Mutational analysis of a nanobody designed against a DUF3563 domain-containing protein

Target, a DUF3563 domain-containing protein from Rhizobiaceae: MSVLRQYERLSAIRDVLQGKLELYEARDCFGIDDFEDGTTNELRDRIAELSDEITNLKQRRERYENW

Starting nanobody (VHH), numbered sequentially along the chain: QVQLQESGGGLVMTGGSLRLSCAVSGRSFDNYDIAWFRQAPGKEREFVSGMNGLDGSTYSADSVKDRFTISRDKTKNTVYLQMNSLKPEDTAVYYCAATVALRFRDLGIERDYYYWGQGTQVTVSS

Here is the predicted structure of the unmutated complex.
Amino acid sequence: MSVLRQYERLSAIRDVLQGKLELYEARDCFGIDDFEDGTTNELRDRIAELSDEITNLKQRRERYENW
Amino acid sequence: QVQLQESGGGLVMTGGSLRLSCAVSGRSFDNYDIAWFRQAPGKEREFVSGMNGLDGSTYSADSVKDRFTISRDKTKNTVYLQMNSLKPEDTAVYYCAATVALRFRDLGIERDYYYWGQGTQVTVSS
Repeated sequence: MSVLRQYERLSAIRDVLQGKLELYEARDCFGIDDFEDGTTNELRDRIAELSDEITNLKQRRERYENW
Repeated sequence: QVQLQESGGGLVMTGGSLRLSCAVSGRSFDNYDIAWFRQAPGKEREFVSGMNGLDGSTYSADSVKDRFTISRDKTKNTVYLQMNSLKPEDTAVYYCAATVALRFRDLGIERDYYYWGQGTQVTVSS
């Protein structure tokens, strides 16, 4: 799998998860607001992991383009 | 994990200035929204100023927006709070807090912040 295809795939997944977190933080989910201790933190962790990998892929692509 | 370490607090006279620093270690601050909160003795912790990690846009509480400025230095992975025209009412422990960056977030919602520093004391005397 190419670095560019992986970067695009992970970025799309992160975009979806960020949208979900925005909804949870806006408290639009049925007015039930007990997700913050577990589910919301898990979502934050998942987004952080994706962000690290996306940054790594971006740095590899930039090095390649500068050669 | 992400660690936040505040510094720059101290004693200052009314009308004076201080610059607080929040050093971010473990991960790049570009992936986080970072905000300053403060807690005066006997009061609830309150939002001061915040910065969106994705685009660098800022938002400050009305009580400080004309006196305090949040900024960042990417080479040092550090966020700053420049505090001018300090008043005795600004006396508090100041906390740096971080949460994964979002495109759309109210930066002032304390419970959305996952990582917290230990705080730095700011004392403004007459």

All structures and effects on binding were computed with a structure prediction model, and none was measured.

Trial 1. Binder Arg27 in CDR1 was mutated to Val, together with Val100 to Asp and Ile109 to Trp in CDR3. For this variant, predicted binding deteriorated relative to the starting design, which remained the baseline. Neither sequence was placed on the target with confidence, so contacts could not explain the decline.

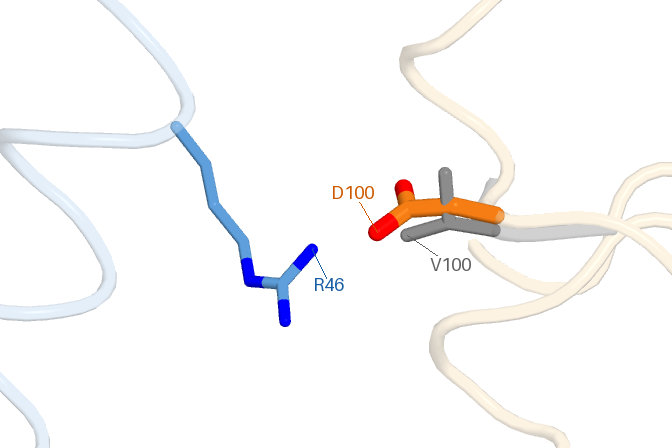
Val100 to Asp near target Arg46, with the earlier binder overlaid on the new pose (old side chain gray, new side chain orange, target residues blue). The close-ups each come from a single predicted structure, whose polar contacts are dashed; the text follows the consensus of the predictions, so the two can differ.

Trial 2. Phe104 in the binder's CDR3 was mutated to Lys. The model put this variant on par with the baseline, and it was not kept. Exchanging an aromatic ring for a positive charge left the binding mode as uncertain as before.

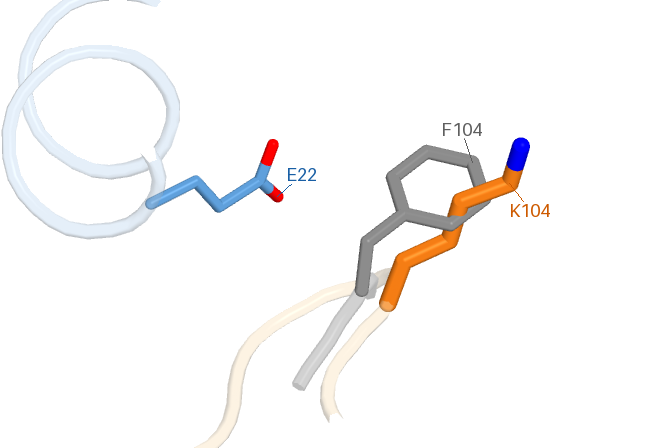
Phe104 to Lys, shown with target Glu22.

Trial 3. Asp112 in the binder's CDR3 was mutated to His. With this mutation, the binder was predicted to grip the target better, and it became the baseline. A credible pose emerged, in which His112 packed against target Glu25. Removing a carboxylate near the target's acidic Glu25 and Asp28 plausibly relieved repulsion, while the imidazole ring supplied a packing surface.

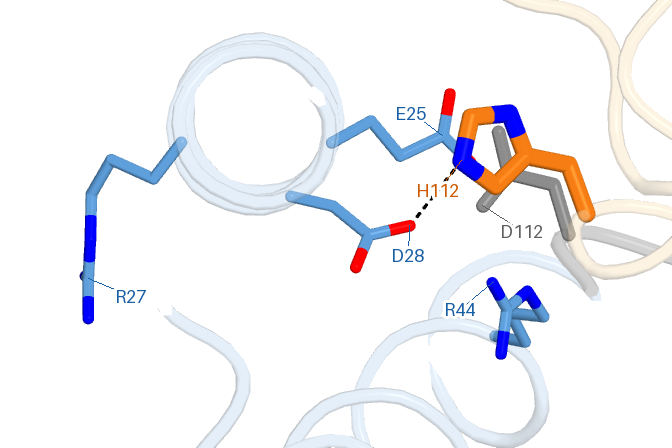
Asp112 to His, shown with target Glu25, Arg27, Asp28 and Arg44.

Trial 4. Binder Tyr32 in CDR1 was mutated to Lys, with Leu102 to Thr and Tyr114 to Phe in CDR3. The computed strength of binding fell sharply, and the variant was discarded. In the baseline, Tyr32 grazed target Ala48, Leu102 packed against Gln18, Leu21 and Glu22, and Tyr114 rested on Asn41. The variant could no longer be placed reliably. Shortening the well-packed leucine may have contributed, but no single mutation was isolated.

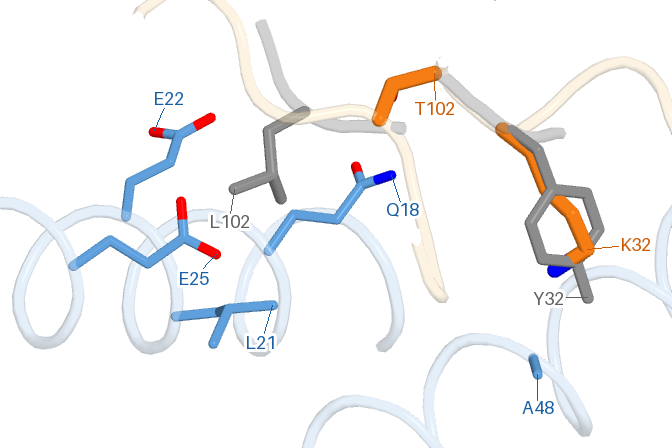
Leu102 to Thr and Tyr32 to Lys, overlaid on the earlier pose with target Gln18, Leu21, Glu22, Glu25 and Ala48.

Trial 5. Arg103 in the binder's CDR3 was mutated to Asn. Modelled binding deteriorated, and the baseline stood. Arg103 had held target Glu22 through both a salt bridge and a backbone hydrogen bond, whereas the variant had no dependable pose. A short, neutral amide could not reproduce the ion pair, which probably helped to anchor the loop in this arrangement.

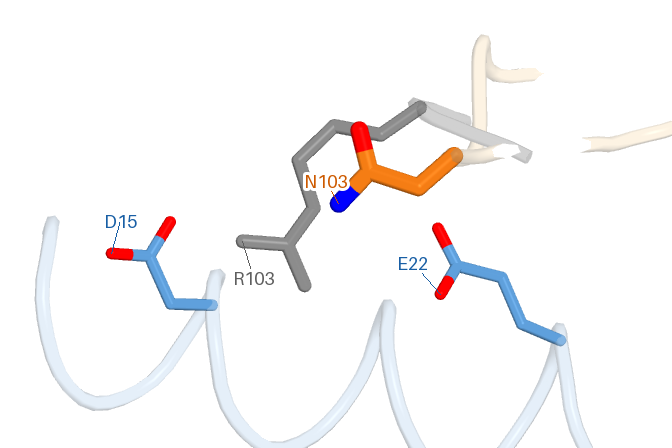
Arg103 to Asn, overlaid on the earlier pose with target Asp15 and Glu22.

Trial 6. The binder's CDR3 received Leu102 to Tyr, Arg103 to Pro and Arg105 to Asp. This variant was predicted to bind far more loosely than the baseline and was dropped. The original residues had packed against target Gln18, Leu21 and Glu22 and formed salt bridges to Glu22 and Glu25; afterwards, no credible pose remained. Tyrosine adds bulk, proline lacks a backbone NH, and aspartate would repel Glu25, so any of these could have contributed.

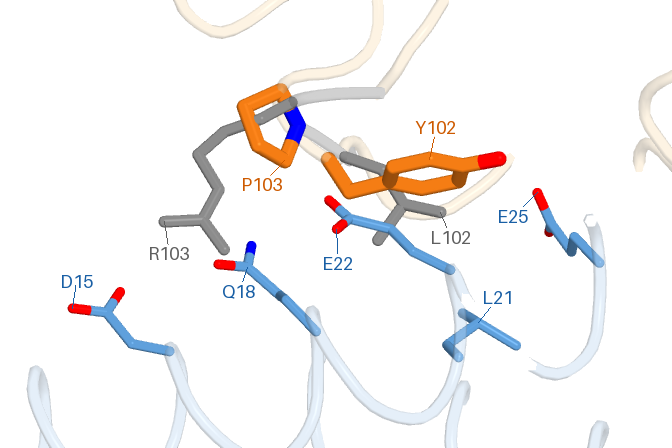
Leu102 to Tyr and Arg103 to Pro, overlaid on the earlier pose with target Asp15, Gln18, Leu21, Glu22 and Glu25.

Trial 7. Tyr114 in the binder's CDR3 was mutated to His. The binder was expected to grip the target about as well as before, and the baseline was retained. Tyrosine had packed on target Asn41, while the smaller histidine only brushed Asn41 and Arg44, suggesting that this packing contributed little.

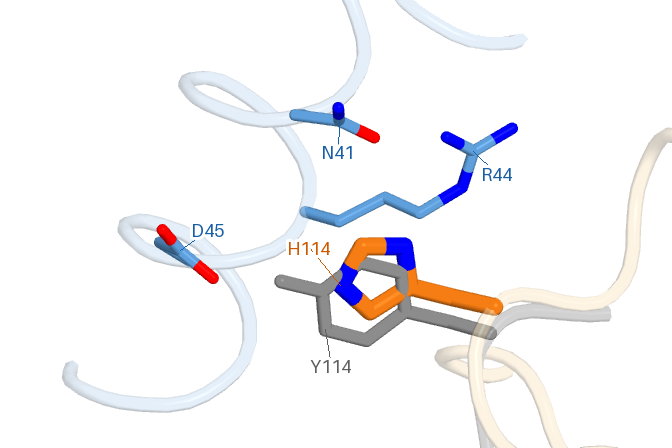
Tyr114 to His, shown with target Asn41, Arg44 and Asp45.

Trial 8. Phe104 in the binder's CDR3 was mutated to Leu. The predicted strength of binding persisted, and the mutation was not adopted. Both residues packed against target Glu22 and hydrogen-bonded to it through their backbone, so an aromatic ring appeared unnecessary here.

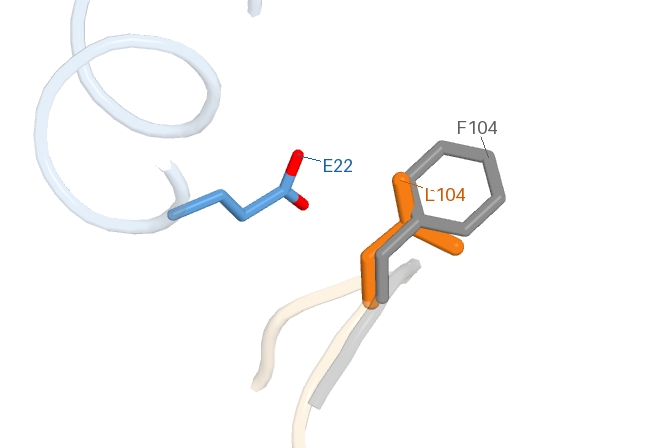
Phe104 to Leu, shown with target Glu22.

Trial 9. Binder Arg27 was mutated to Lys, with Thr99 to Glu and Tyr114 to His in CDR3. Predicted binding improved, and all three mutations entered the baseline. The pose shifted, moving the salt bridge of binder position 27 from target Asp52 to Asp45. Where Thr99 had only grazed target Arg44, Glu99 packed against it and formed a salt bridge, although it also lay near the like-charged Glu25. His114 left Asn41 to pack against and hydrogen-bond to Arg44. Binder Asn31 exchanged target Thr55 for Ala48 and Asp52. Closer engagement of Arg44 may have helped, but His114 alone had made no clear difference in trial 7, and the other mutations were not separated.

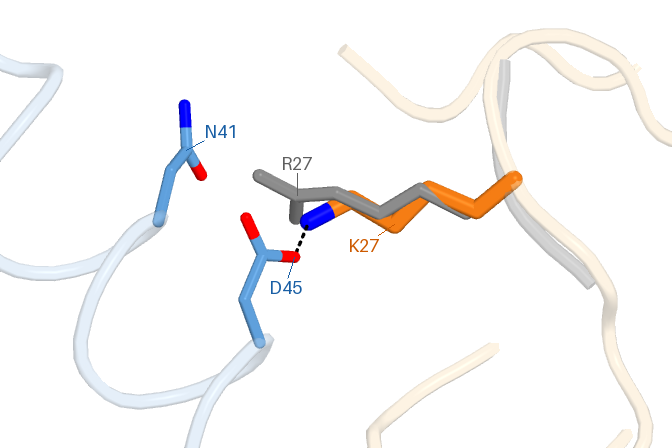
Arg27 to Lys near target Asn41 and Asp45, with the earlier binder overlaid on the new pose.

Trial 10. Binder Arg103 was mutated to Leu. The variant was computed to be on par with the baseline and was not kept. In the shifted pose, Arg103 paired with target Asp15 rather than Glu22. Leucine gave up that salt bridge but preserved the backbone hydrogen bond to Gln18, suggesting that the charge was dispensable in this arrangement.

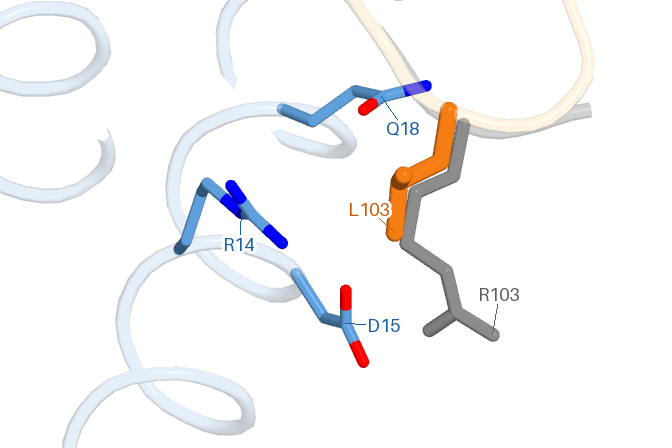
Arg103 to Leu, shown with target Arg14, Asp15 and Gln18.

Trial 11. Binder Leu102 was mutated to Asn. The modelled grip on the target worsened, and the baseline stood. Leucine had packed against target Gln18, Leu21 and Ile47; asparagine kept only Gln18 and added a hydrogen bond to Glu22. Neighbouring binder Arg103 lost its backbone bond to Gln18 and approached the like-charged target Arg14. The new polar contact apparently did not compensate for the lost hydrophobic packing.

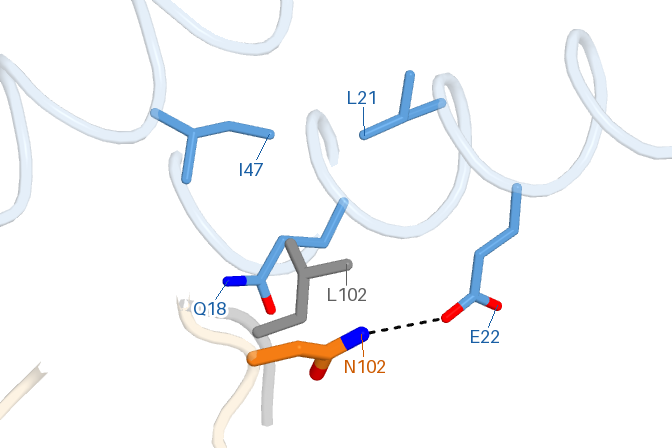
Leu102 to Asn, shown with target Gln18, Leu21, Glu22 and Ile47.

Trial 12. Gly108 in the binder's CDR3 was mutated to Arg. The predicted strength of binding grew, and this variant became the baseline. Neither residue touched the target consistently, but the pose shifted. Binder Lys27 moved from target Asp45 to a salt bridge with Asp52, Asn31 moved from the backbone of Ala48 to that of Ser51, and Arg103 again paired with Glu22. The benefit was presumably indirect, perhaps from a less flexible loop or added positive charge near an acidic target.

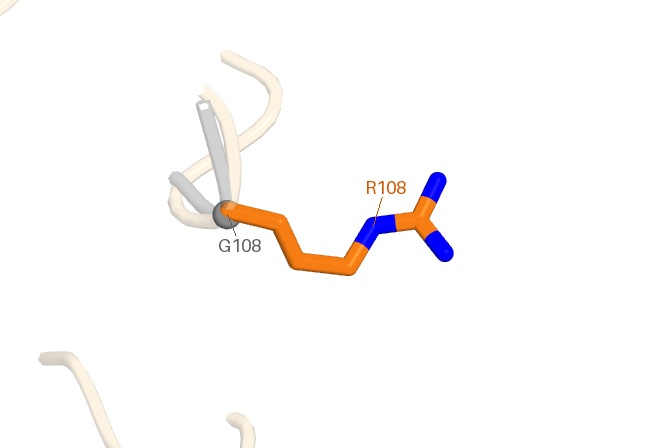
Gly108 to Arg, with the earlier binder overlaid on the new pose and no target residue close enough to be drawn.

Trial 13. Binder Arg103 was mutated to Tyr. Predicted binding deteriorated, and the mutation was rejected. The salt bridge and backbone bond to target Glu22 gave way to packing and hydrogen bonding with Arg14 and a backbone bond to Gln18. The pose shifted, returning binder Lys27 from target Asp52 to Asp45. Unlike in trial 10, the arginine being replaced was paired with Glu22, which may explain why its loss mattered.

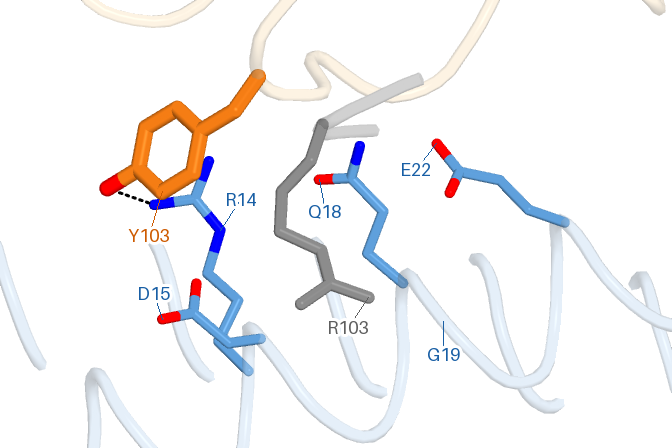
Arg103 to Tyr, shown with target Arg14, Asp15, Gln18, Gly19 and Glu22.

Trial 14. Binder Asn31 in CDR1 was mutated to Ala, Leu54 in CDR2 to Asn, and Arg111 in CDR3 to His. The model rated this variant a much looser binder than the baseline, and it was discarded. Ala31 only skimmed target Ser51, losing the hydrogen bonds to its backbone and to Thr55. Asn54 lost leucine's marginal contacts with Arg14 and Gln18. His111 packed against and hydrogen-bonded to target Asp28, but lacked arginine's salt bridge. Polar anchors thus weakened in both CDR1 and CDR3, and their contributions could not be separated.

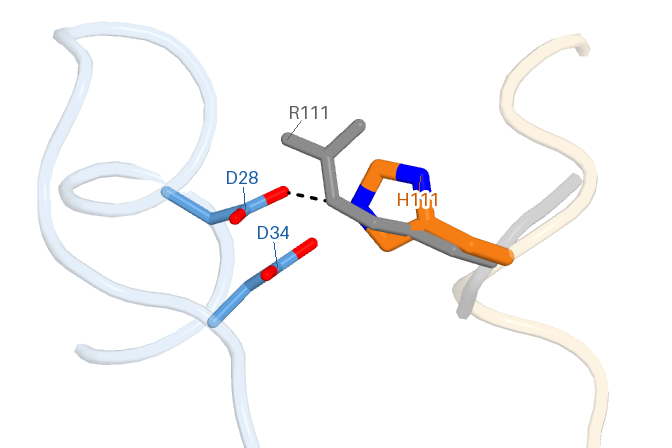
Arg111 to His, shown with target Asp28 and Asp34.

Trial 15. Binder Leu54 was mutated to Arg. The binder was predicted to grip the target less well, so the baseline was kept. Leucine had lain lightly against target Arg14 and Gln18, whereas arginine placed a like charge beside Arg14. This repulsion may have driven the accompanying shift in pose, which broke the bonds from binder Lys27 to target Asp52 and from Asn31 to the Ser51 backbone.

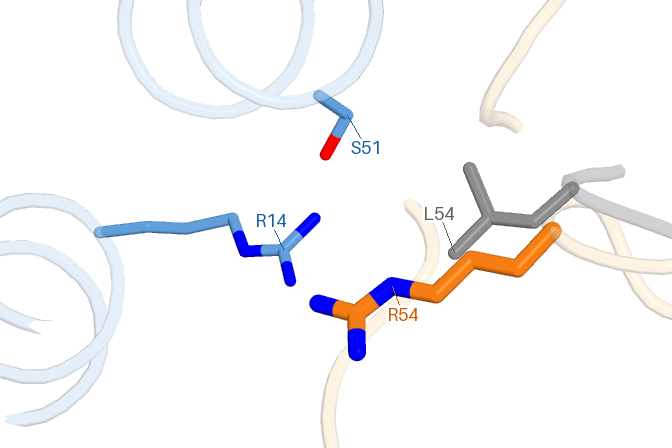
Leu54 to Arg near target Arg14 and Ser51, with the earlier binder overlaid on the new pose.

Trial 16. Binder Arg103 was again mutated to Asn, now in the current baseline. The computed strength of binding shrank, and arginine was retained. Asn103 hydrogen-bonded to target Asp15 and, through its backbone, to Gln18, but both bonds to Glu22 were lost. The pose shifted much as in trial 13, supporting the inference that pairing with Glu22 helped to position the binder.

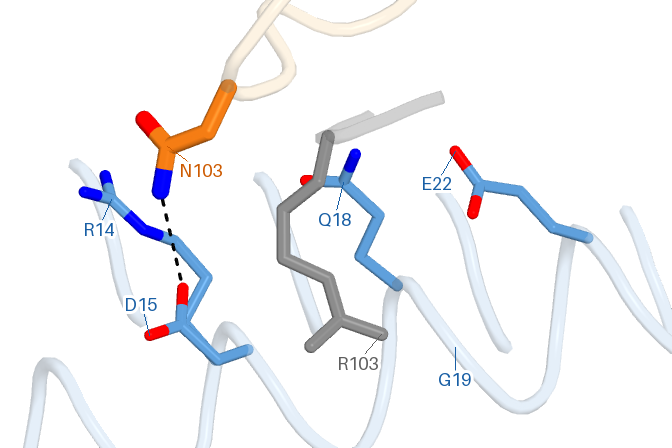
Arg103 to Asn, shown with target Arg14, Asp15, Gln18, Gly19 and Glu22.

Trial 17. Binder His112 was mutated to Tyr. Modelled binding deteriorated, and the baseline stood. Histidine had packed against target Glu25 and hydrogen-bonded to Asp28, whereas tyrosine made no lasting contact and the pose shifted. Together with trial 3, this suggested that the site suited a compact polar ring better than either an acid or a larger ring.

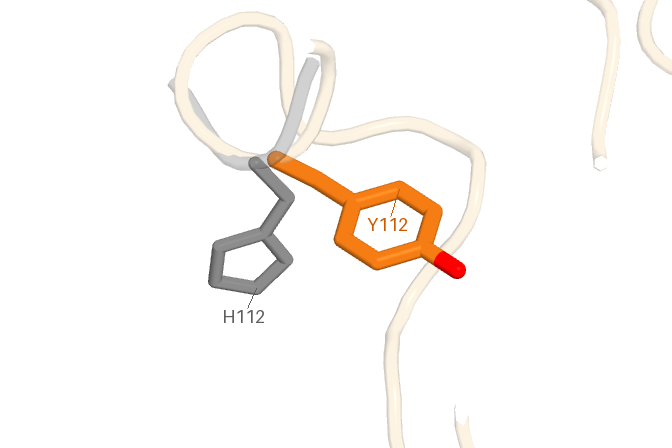
His112 to Tyr, with the earlier binder overlaid on the new pose and no target residue close enough to be drawn.

Trial 18. The binder's CDR3 received Leu102 to Gln, Arg103 to Ser and His114 to Tyr. This variant was expected to bind far more loosely than the baseline and was dropped. With no reliable pose, it lost the packing of Leu102 on target Gln18, Leu21 and Glu22, the bonds from Arg103 to Glu22, and the packing of His114 on Arg44. The result agreed with the earlier costs of polar replacements at 102 and 103, without isolating either.

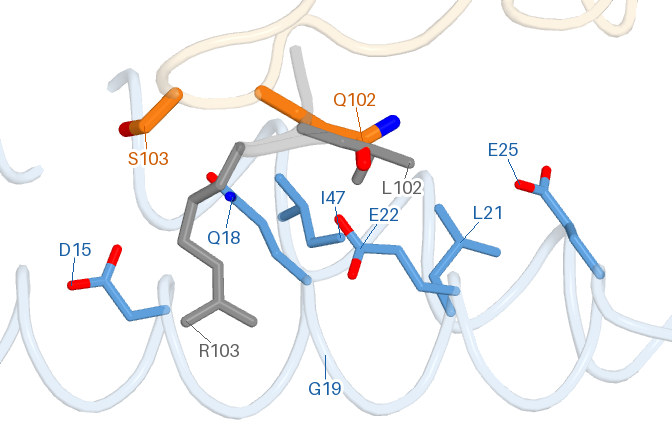
Leu102 to Gln and Arg103 to Ser, shown with target Asp15, Gln18, Gly19, Leu21, Glu22, Glu25 and Ile47.

Trial 19. Binder Asn31 was mutated to Leu. The predicted grip on the target became much worse, and the mutation was rejected. Leucine still packed on target Ser51 but could not form asparagine's hydrogen bonds to the Ser51 backbone and Thr55. A salt bridge gained between binder Glu99 and target Arg44 did not compensate. Because the two side chains are similar in size, this pointed to the amide as the important feature, consistent with trial 14.

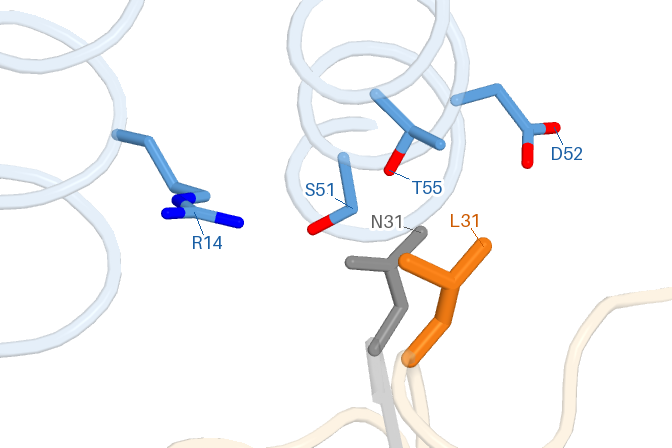
Asn31 to Leu, shown with target Arg14, Ser51, Asp52 and Thr55.

The best design was that of trial 12, carrying Arg27 to Lys, Thr99 to Glu, Gly108 to Arg, Asp112 to His and Tyr114 to His. It was predicted to bind far better than the starting design, with moderate confidence in the modelled interface.

Final sequence: QVQLQESGGGLVMTGGSLRLSCAVSGKSFDNYDIAWFRQAPGKEREFVSGMNGLDGSTYSADSVKDRFTISRDKTKNTVYLQMNSLKPEDTAVYYCAAEVALRFRDLRIERHYHYWGQGTQVTVSS

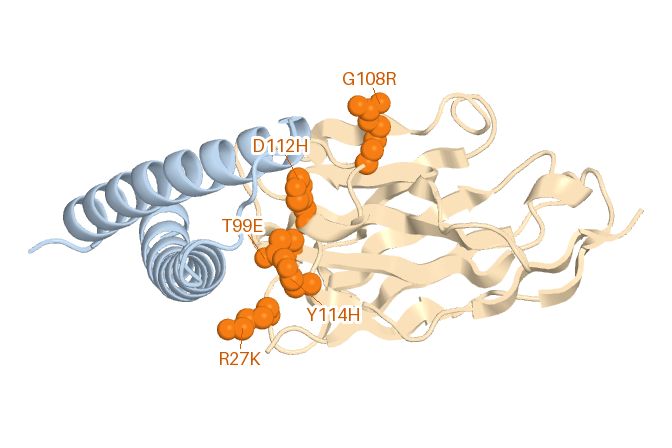
The final complex, with the target in pale blue, the binder in pale orange and side chains that differ from the start as orange spheres.

The predictions favored a binder whose CDR3 lay across the target's helices, with basic residues facing the acidic ones: Arg103 at target Glu22, Arg105 at Glu25 and Arg111 at Asp28. Of these, only Arg103 was tested alone. They also favored hydrophobic Leu102 against target Leu21, and compact His112 between Glu25 and Asp28. Binder Val100 packed against target Arg44, Ile47 and Ala48, with Glu99 and His114 also resting on Arg44. In CDR1, the model preferred the hydrogen-bonding amide of Asn31 at target Ser51 and Thr55, while Lys27 paired with Asp52. Binder position 104 tolerated leucine, and arginine at 108 was favored over glycine despite making no steady contact. The predictions argued against a nonpolar residue at binder position 31, a polar one at 102, an acid or bulky ring at 112, a positive charge at 54 beside target Arg14, and removal of Arg103 where it paired with Glu22.